Scientist: The target is a metal-independent restriction enzyme BfiI DNA binding domain-containing protein from Gammaproteobacteria: MYNQQLSTLIVSLVDTDTNRIMANPGEDAGKGSQYIWLSKDTLDFFPPLDQKNDREKVAEYTLINLNYVDLNEIREERVTYEADNNMDVRLGTGRLRYRKIAQPGDLACITRTGVKEYQLRIIQQGSASYDLLKAKATTSIGHKGKKFGFLDNETFFQII

The starting minibinder is: METFENFVARKLKTEEKRIAAFDFLDDFAKKELDVDFEYDDSKPEIYGYTFEELYNLFLESLK

Backbone model:
Amino acid sequence: MYNQQLSTLIVSLVDTDTNRIMANPGEDAGKGSQYIWLSKDTLDFFPPLDQKNDREKVAEYTLINLNYVDLNEIREERVTYEADNNMDVRLGTGRLRYRKIAQPGDLACITRTGVKEYQLRIIQQGSASYDLLKAKATTSIGHKGKKFGFLDNETFFQII
Amino acid sequence: METFENFVARKLKTEEKRIAAFDFLDDFAKKELDVDFEYDDSKPEIYGYTFEELYNLFLESLK
Repeated sequence: MYNQQLSTLIVSLVDTDTNRIMANPGEDAGKGSQYIWLSKDTLDFFPPLDQKNDREKVAEYTLINLNYVDLNEIREERVTYEADNNMDVRLGTGRLRYRKIAQPGDLACITRTGVKEYQLRIIQQGSASYDLLKAKATTSIGHKGKKFGFLDNETFFQII
Repeated sequence: METFENFVARKLKTEEKRIAAFDFLDDFAKKELDVDFEYDDSKPEIYGYTFEELYNLFLESLK
């Protein structure tokens, strides 16, 4: 009932989302976790943030099962709200590190299929579905052209 | 002092092994330490583990 948003979040990717994905192992292009940066306006799409980080970083998070469709892998990932200076939501996407499957301008499509069940697809520029999906990402995040939007799952699966 | 990057380059000679080691560290940090994986090249350790200790844990995970 309270988990009824079976829809797909479509977000355009920028450099900070993809620099670790495009990096070479051992040539650290940026230290830290691989994640996709999201607006706090996406919090209701995810389960309630019912867990807390360690004492040195007071950040709320929840755990989801993320199916990396492009990699045929399912992993438990964090969705974290960083309430400090950035006030952003971060979706952990650690399995994308070094896989070179997403670059700036590509889309991440995050499909909710259950309470804590999500799928991740990268839709690359030039693919058959790219233009239609990009057109659904109409809400801006910041100045750099990063945008997001939502689409019902039935329509999303007709497009991909 | 050897950086984590130089340790990885010395111990893990193939791209496949390096990717697997970073996947392991991401999982280990999340599951065992309840943190997101990060590191700081100014320190000879990550979350209180030496690089050799983490490497040995990675090797054990392959068995």

Colleague: Every structure and binding effect here is a computational prediction, not a measurement.

Scientist: With Glu15Asp + Asp41Asn, does the binder become less sticky?

Colleague: No, it is predicted to become stickier. Binder residue 15 still rests against target Pro25, while residue 41 trades its salt bridge with target Lys31 for simple contact. Binder Val35 also gains contact with target Glu56. Neither swap can be credited alone, and both enter the working design.

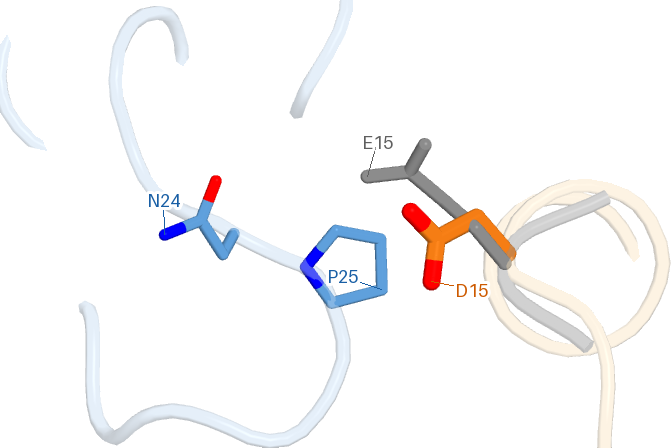
Glu15Asp beside target Asn24 and Pro25, with the old side chain gray, the new one orange and target residues blue. Only one of the repeated predictions is pictured each time, with dashes for its possible hydrogen bonds; the text counts only contacts that most of the models share.

Scientist: Is Glu5Asp likely to harm binding?

Colleague: No, it is predicted to help, and it stays. The shorter side chain in the first helix keeps touching target Glu27 but withdraws from Gly26 and Asp28. That may ease crowding beside an acidic loop, though the like charge of Asp28 remains close. Binder Asn41 gains a hydrogen bond to that same aspartate.

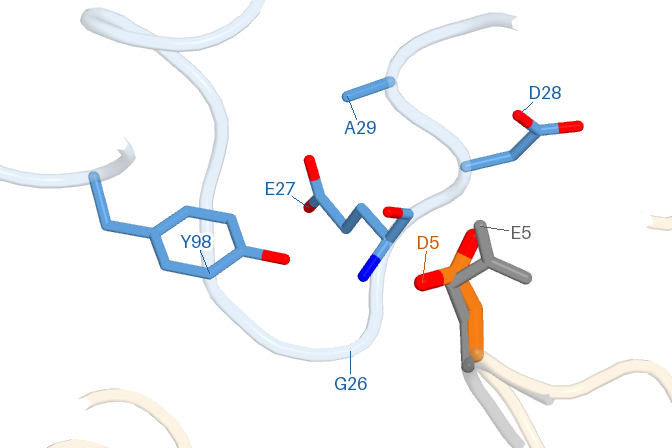
Glu5Asp near target Gly26, Glu27 and Asp28.

Scientist: Which direction does binding move with Phe37Trp + Asp40Asn?

Colleague: Sharply downward in the prediction, so neither is kept. In the binder's loop, residue 37 still grazes target Ser33, and residue 40 still touches target Lys31. The cost may lie elsewhere, as binder Lys30 and Asn41 lose their respective hydrogen bonds to target Glu76 and Asp28.

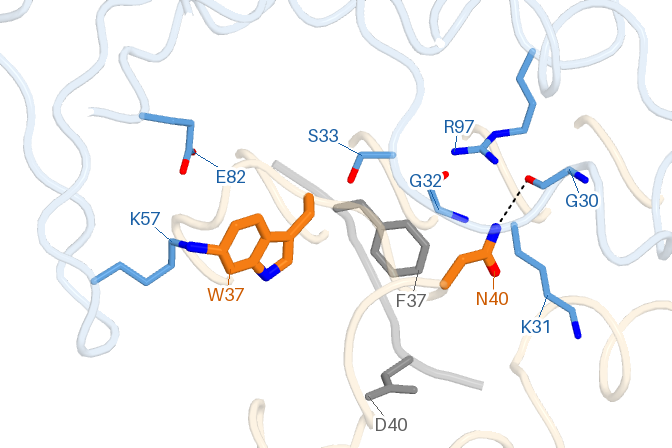
Phe37Trp + Asp40Asn near target Lys31 and Ser33, with the old binder laid onto the new pose.

Scientist: Is Asp36Asn + Asp40Glu worse at binding than the working design?

Colleague: Yes, it is modelled as far worse. Binder Glu40 keeps the contact with target Lys31, but neutral Asn36 gives up the salt bridge to target Arg78. That lost charge pair is a plausible cause, although the swaps are not separated.

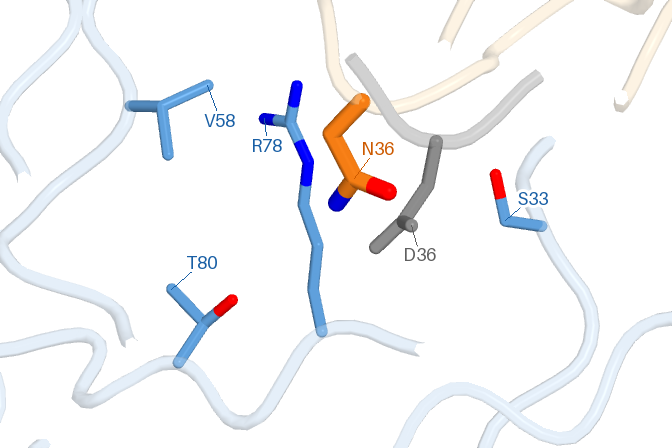
Asp36Asn near target Ser33, Arg78 and Thr80.

Scientist: Does Glu38Val make the binder less sticky?

Colleague: Yes, much less, by prediction. In the binder's loop, glutamate touches target Gly32 and Ser33, whereas valine reaches only Gly32. The small contact change hardly explains the drop, but this lone swap suggests that glutamate's length or charge matters.

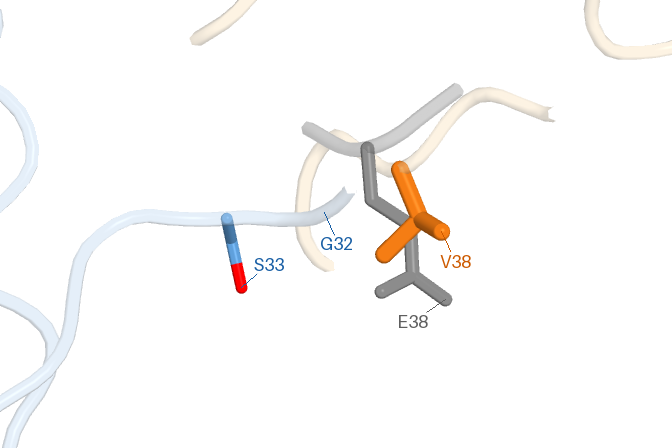
Glu38Val beside target Gly32 and Ser33.

Scientist: Is Ala9Val + Asp15Glu likely to be harmful?

Colleague: No, the computed effect is beneficial, and both carry forward, restoring the original Glu15. Binder residue 9 still only brushes target Gly26, and residue 15 still lies against target Pro25. These contacts don't explain the gain.

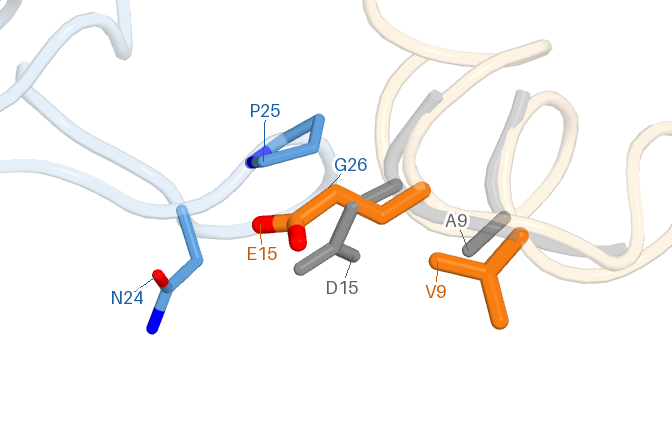
Ala9Val + Asp15Glu beside target Asn24, Pro25 and Gly26.

Scientist: Which way does binding go with Val9Phe + Phe37Tyr?

Colleague: Predicted binding falls steeply. The old side chains make only glancing contact, Val9 with target Gly26 and Phe37 with target Gly32, Ser33 and Arg97. Larger replacements may not fit, but the variant has no reliable bound structure to show this.

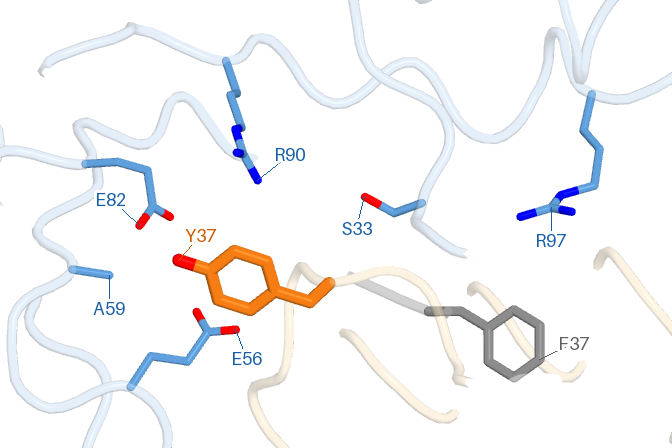
Phe37Tyr near target Ser33 and Arg97, with the variant laid onto the earlier design's pose.

Scientist: Is Phe37Trp alone worse than the working design?

Colleague: Yes, its predicted binding is far worse. Residue 37 goes from light contact to a backbone hydrogen bond with target Ser33, yet binder Phe22 loses contact with target Arg97. Perhaps the larger ring disturbs neighboring packing.

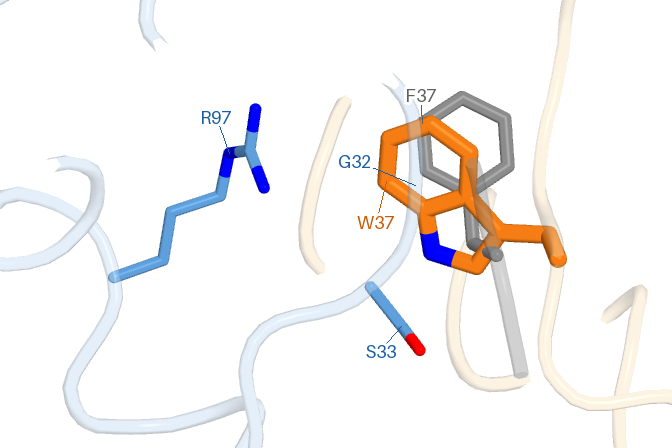
Phe37Trp beside target Gly32, Ser33 and Arg97.

Scientist: With Asn6Asp + Lys17Glu, does the binder lose stickiness?

Colleague: No, it is expected to be stickier, and both swaps join the working design. Neither helical position touches the target steadily, before or after, though binder Asp36 regains packing against target Arg78. The added negative charge may suit a site rich in arginine and lysine.

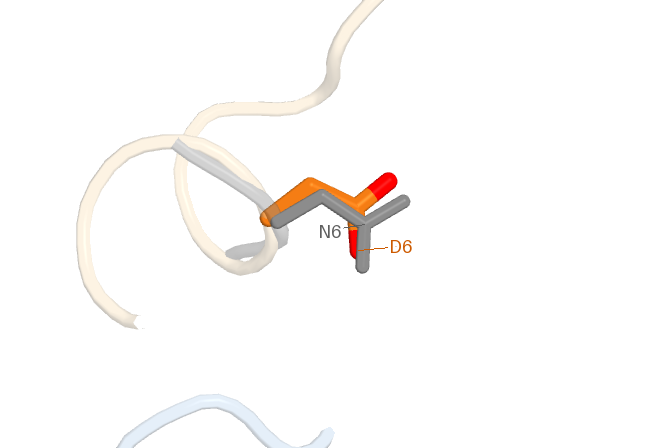
Asn6Asp, with no target residue close enough to be drawn.

Scientist: Would Val9Ser + Asp27Gln harm binding?

Colleague: Yes, severely, according to the prediction, which cannot place the binder with confidence. In the working design, Val9 touches target Gly26, and Asp27 in the second helix forms salt bridges with target Arg75 and Arg95. Glutamine lacks that charge, a likely contributor.

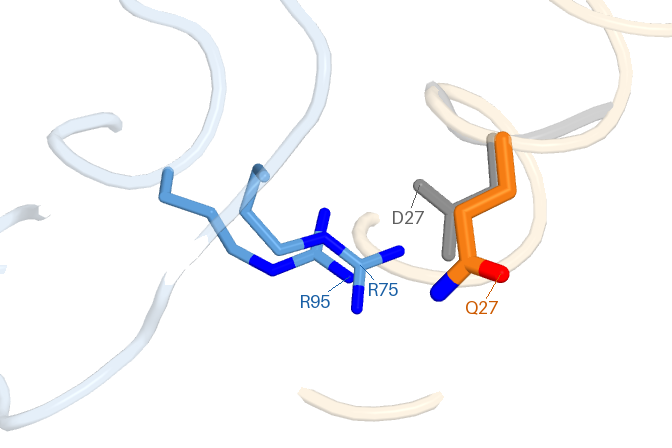
Asp27Gln near target Arg75 and Arg95, with the variant laid onto the earlier design's pose.

Scientist: Where does Lys30Tyr + Tyr39Gln take binding?

Colleague: Far downward in the model, with no dependable docking position. Binder Tyr39 only skims the target, but Lys30 pairs with target Glu77 and hydrogen-bonds to the Glu76 backbone. Removing the positive charge facing this acidic spot may be the bigger loss.

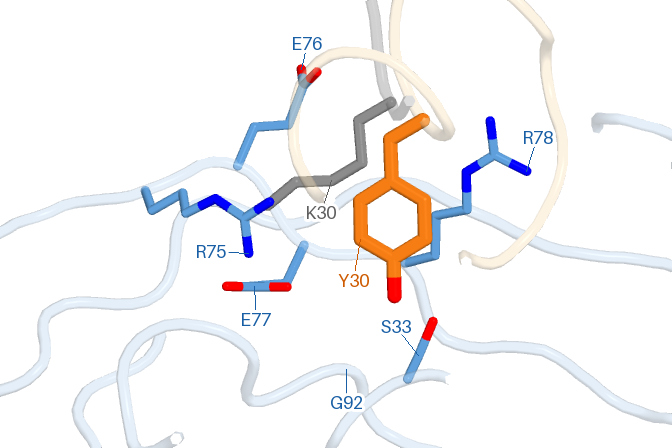
Lys30Tyr near target Glu76, Glu77 and Arg78.

Scientist: Does Val35Ile + Asp36Ala bind worse than the working design?

Colleague: Yes, it is computed to be much worse. Isoleucine keeps valine's contact with target Arg55, but alanine hardly reaches target Arg78 and cannot form a salt bridge. This again points toward the charge of binder Asp36, without isolating it.

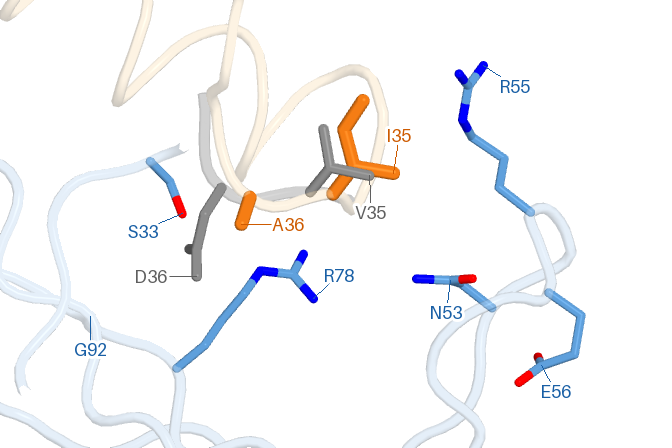
Val35Ile + Asp36Ala near target Arg55 and Arg78.

Scientist: Is the binder less sticky with Asp5Glu + Asp34Asn?

Colleague: Yes, far less, as modelled. In the binder's loop, Asn34 hydrogen-bonds to target Lys52, Asp54, Tyr61 and Arg78, but lacks aspartate's salt bridge to Arg78. Hydrogen bonds may not replace that pairing, although Asp5Glu also undoes an earlier gain.

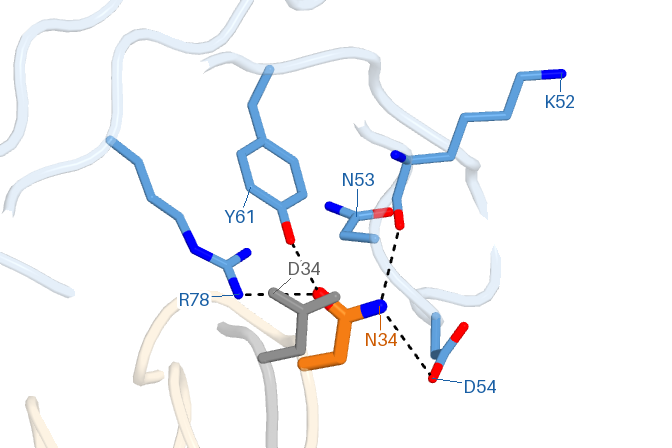
Asp34Asn among target Lys52, Asp54, Tyr61 and Arg78.

Scientist: Is Asp5Leu + Phe22Gln likely to hurt?

Colleague: Yes, the predicted harm is large, and the binder's placement becomes uncertain. Binder Asp5 lies against target Gly26, while Phe22 nestles against target Pro25, Arg97 and Tyr98. Polar glutamine probably cannot reproduce that aromatic packing, though leucine may contribute too.

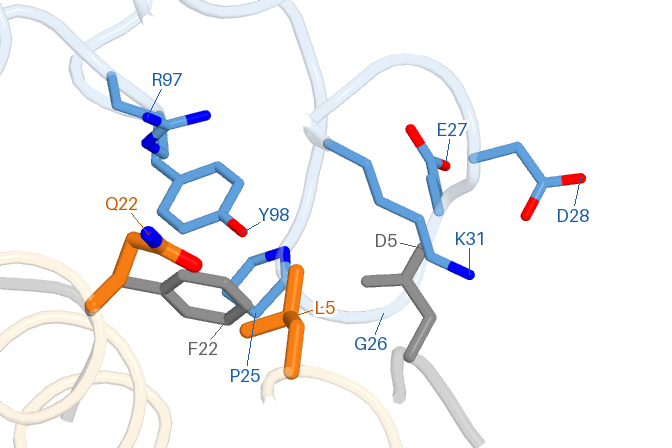
Asp5Leu + Phe22Gln near target Pro25, Gly26, Arg97 and Tyr98.

Scientist: Which direction does binding move with Asp23Asn + Asp34His?

Colleague: Steeply downward, the model says. Binder residue 23 stays against target Arg95 but loses its salt bridge to Arg99. Binder residue 34 keeps its backbone hydrogen bonds but loses the bond to target Tyr61 and the salt bridge to Arg78. Either missing acid could matter.

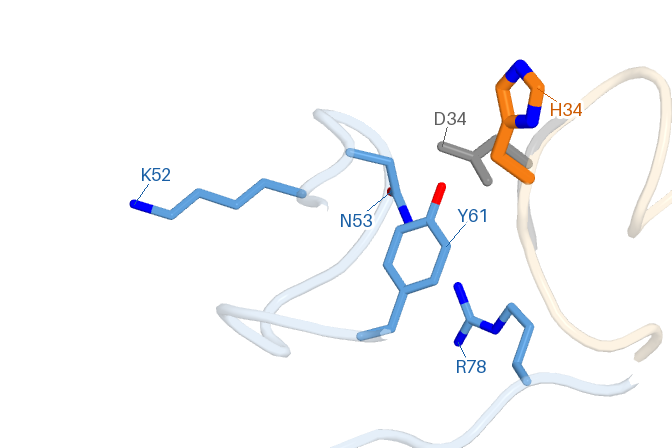
Asp34His near target Asn53, Tyr61 and Arg78.

Scientist: Is Glu15Thr + Asp34Leu worse than the working design?

Colleague: Yes, its expected binding is far weaker. Threonine preserves contact with target Pro25, but leucine retains only a backbone hydrogen bond to target Arg78. A nonpolar side chain can neither pair with that arginine nor hydrogen-bond to target Tyr61, which probably contributes.

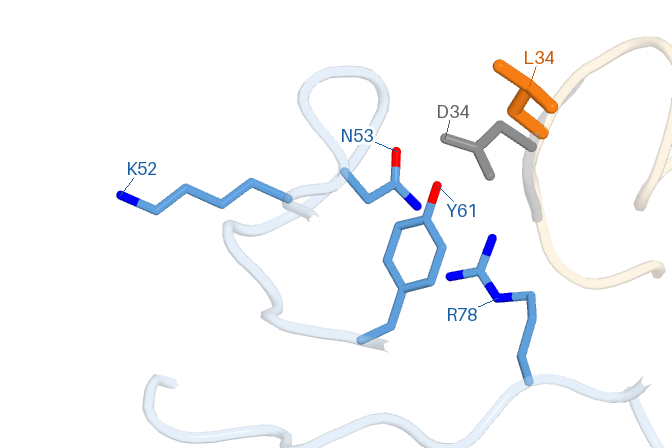
Asp34Leu near target Asn53, Tyr61 and Arg78.

Scientist: Does Asp5His + Asp26Thr reduce stickiness?

Colleague: Yes, greatly, in the prediction, and no trustworthy bound arrangement emerges. Binder Asp26 sits near the like charge of target Glu77 but also pairs with target Arg95, so removing it may sacrifice more attraction than repulsion. Histidine's effect near target Gly26 cannot be separated out.

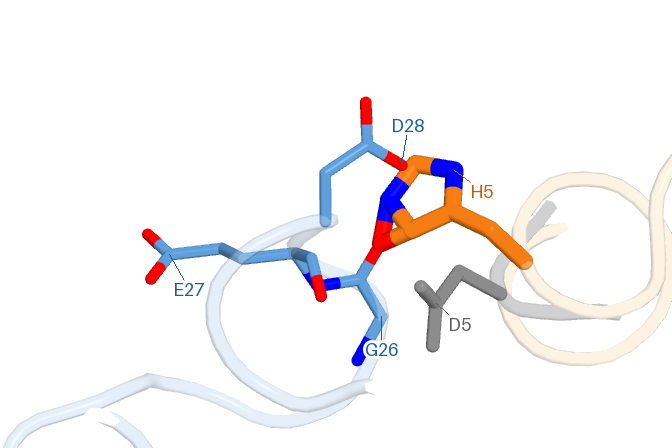
Asp5His beside target Gly26, Glu27 and Asp28.

Scientist: Is Asp23Pro + Glu38Lys likely to be harmful?

Colleague: Yes, it is predicted to be very harmful, leaving the binding geometry unresolved. Proline removes the acid that pairs with target Arg99 and may distort the binder's second helix. Lysine reverses the charge beside target Gly32 and Ser33. Either could be responsible.

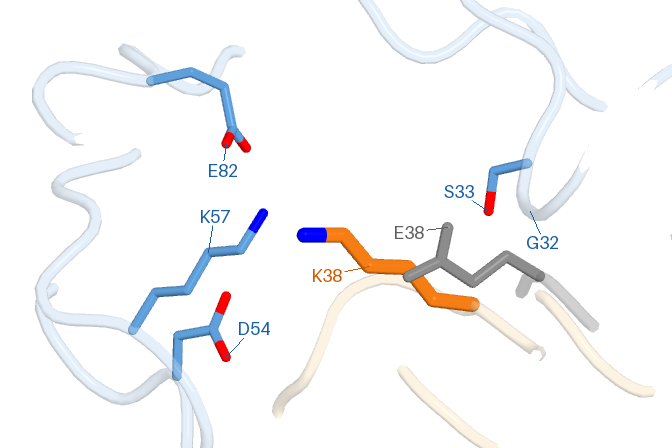
Glu38Lys near target Gly32, Ser33 and Lys57.

Scientist: Which way does binding move with Asp5Asn + Leu33Met?

Colleague: Downward, by prediction. Binder Asn5 replaces a like-charge encounter with a hydrogen bond to target Asp28, and Met33 keeps the backbone bond to target Arg55. Those contacts don't explain the decline, though binder Ile19 does lose touch with target Pro25.

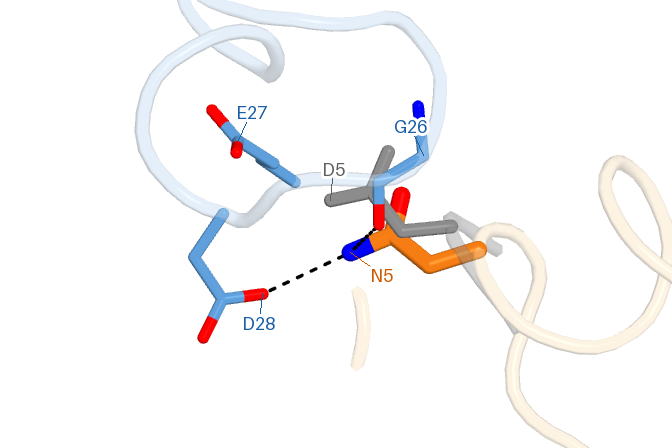
Asp5Asn beside target Gly26, Glu27 and Asp28.

Scientist: Which design is best overall?

Colleague: The one carrying Glu5Asp + Asn6Asp + Ala9Val + Lys17Glu + Asp41Asn. It is predicted to bind far better than the start, with a confidently modelled interface: METFDDFVVRKLKTEEERIAAFDFLDDFAKKELDVDFEYDNSKPEIYGYTFEELYNLFLESLK

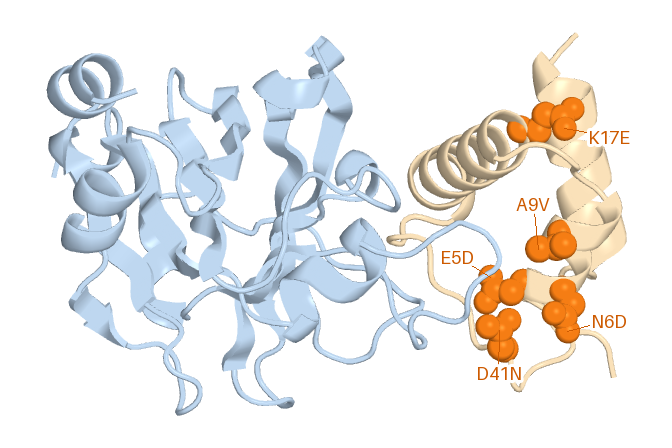
The final complex, with the target pale blue, the binder pale orange and side chains that differ from the start as orange spheres.

Scientist: What does this target want from a binder?

Colleague: The predictions favor an acidic binder that meets the target's arginines. On the binder's second helix, Asp23 pairs with target Arg99, Asp26 with Arg95, and Asp27 with Arg75 and Arg95. In the binder's loop, Asp34 and Asp36 hold target Arg78. Binder Lys30 supplies a positive charge for target Glu77, while binder Ile19 and Phe22 provide nonpolar packing against target Pro25 and Tyr98. Support for these comes from contacts and paired swaps, so their individual weights are uncertain.

Single swaps in the binder favor aspartate over glutamate at 5, phenylalanine over tryptophan at 37, and glutamate over valine at 38. Extra negative charge outside the contact surface may help too. The predictions argue against neutralizing the acids that face arginines, enlarging residue 37, or making residue 22 polar.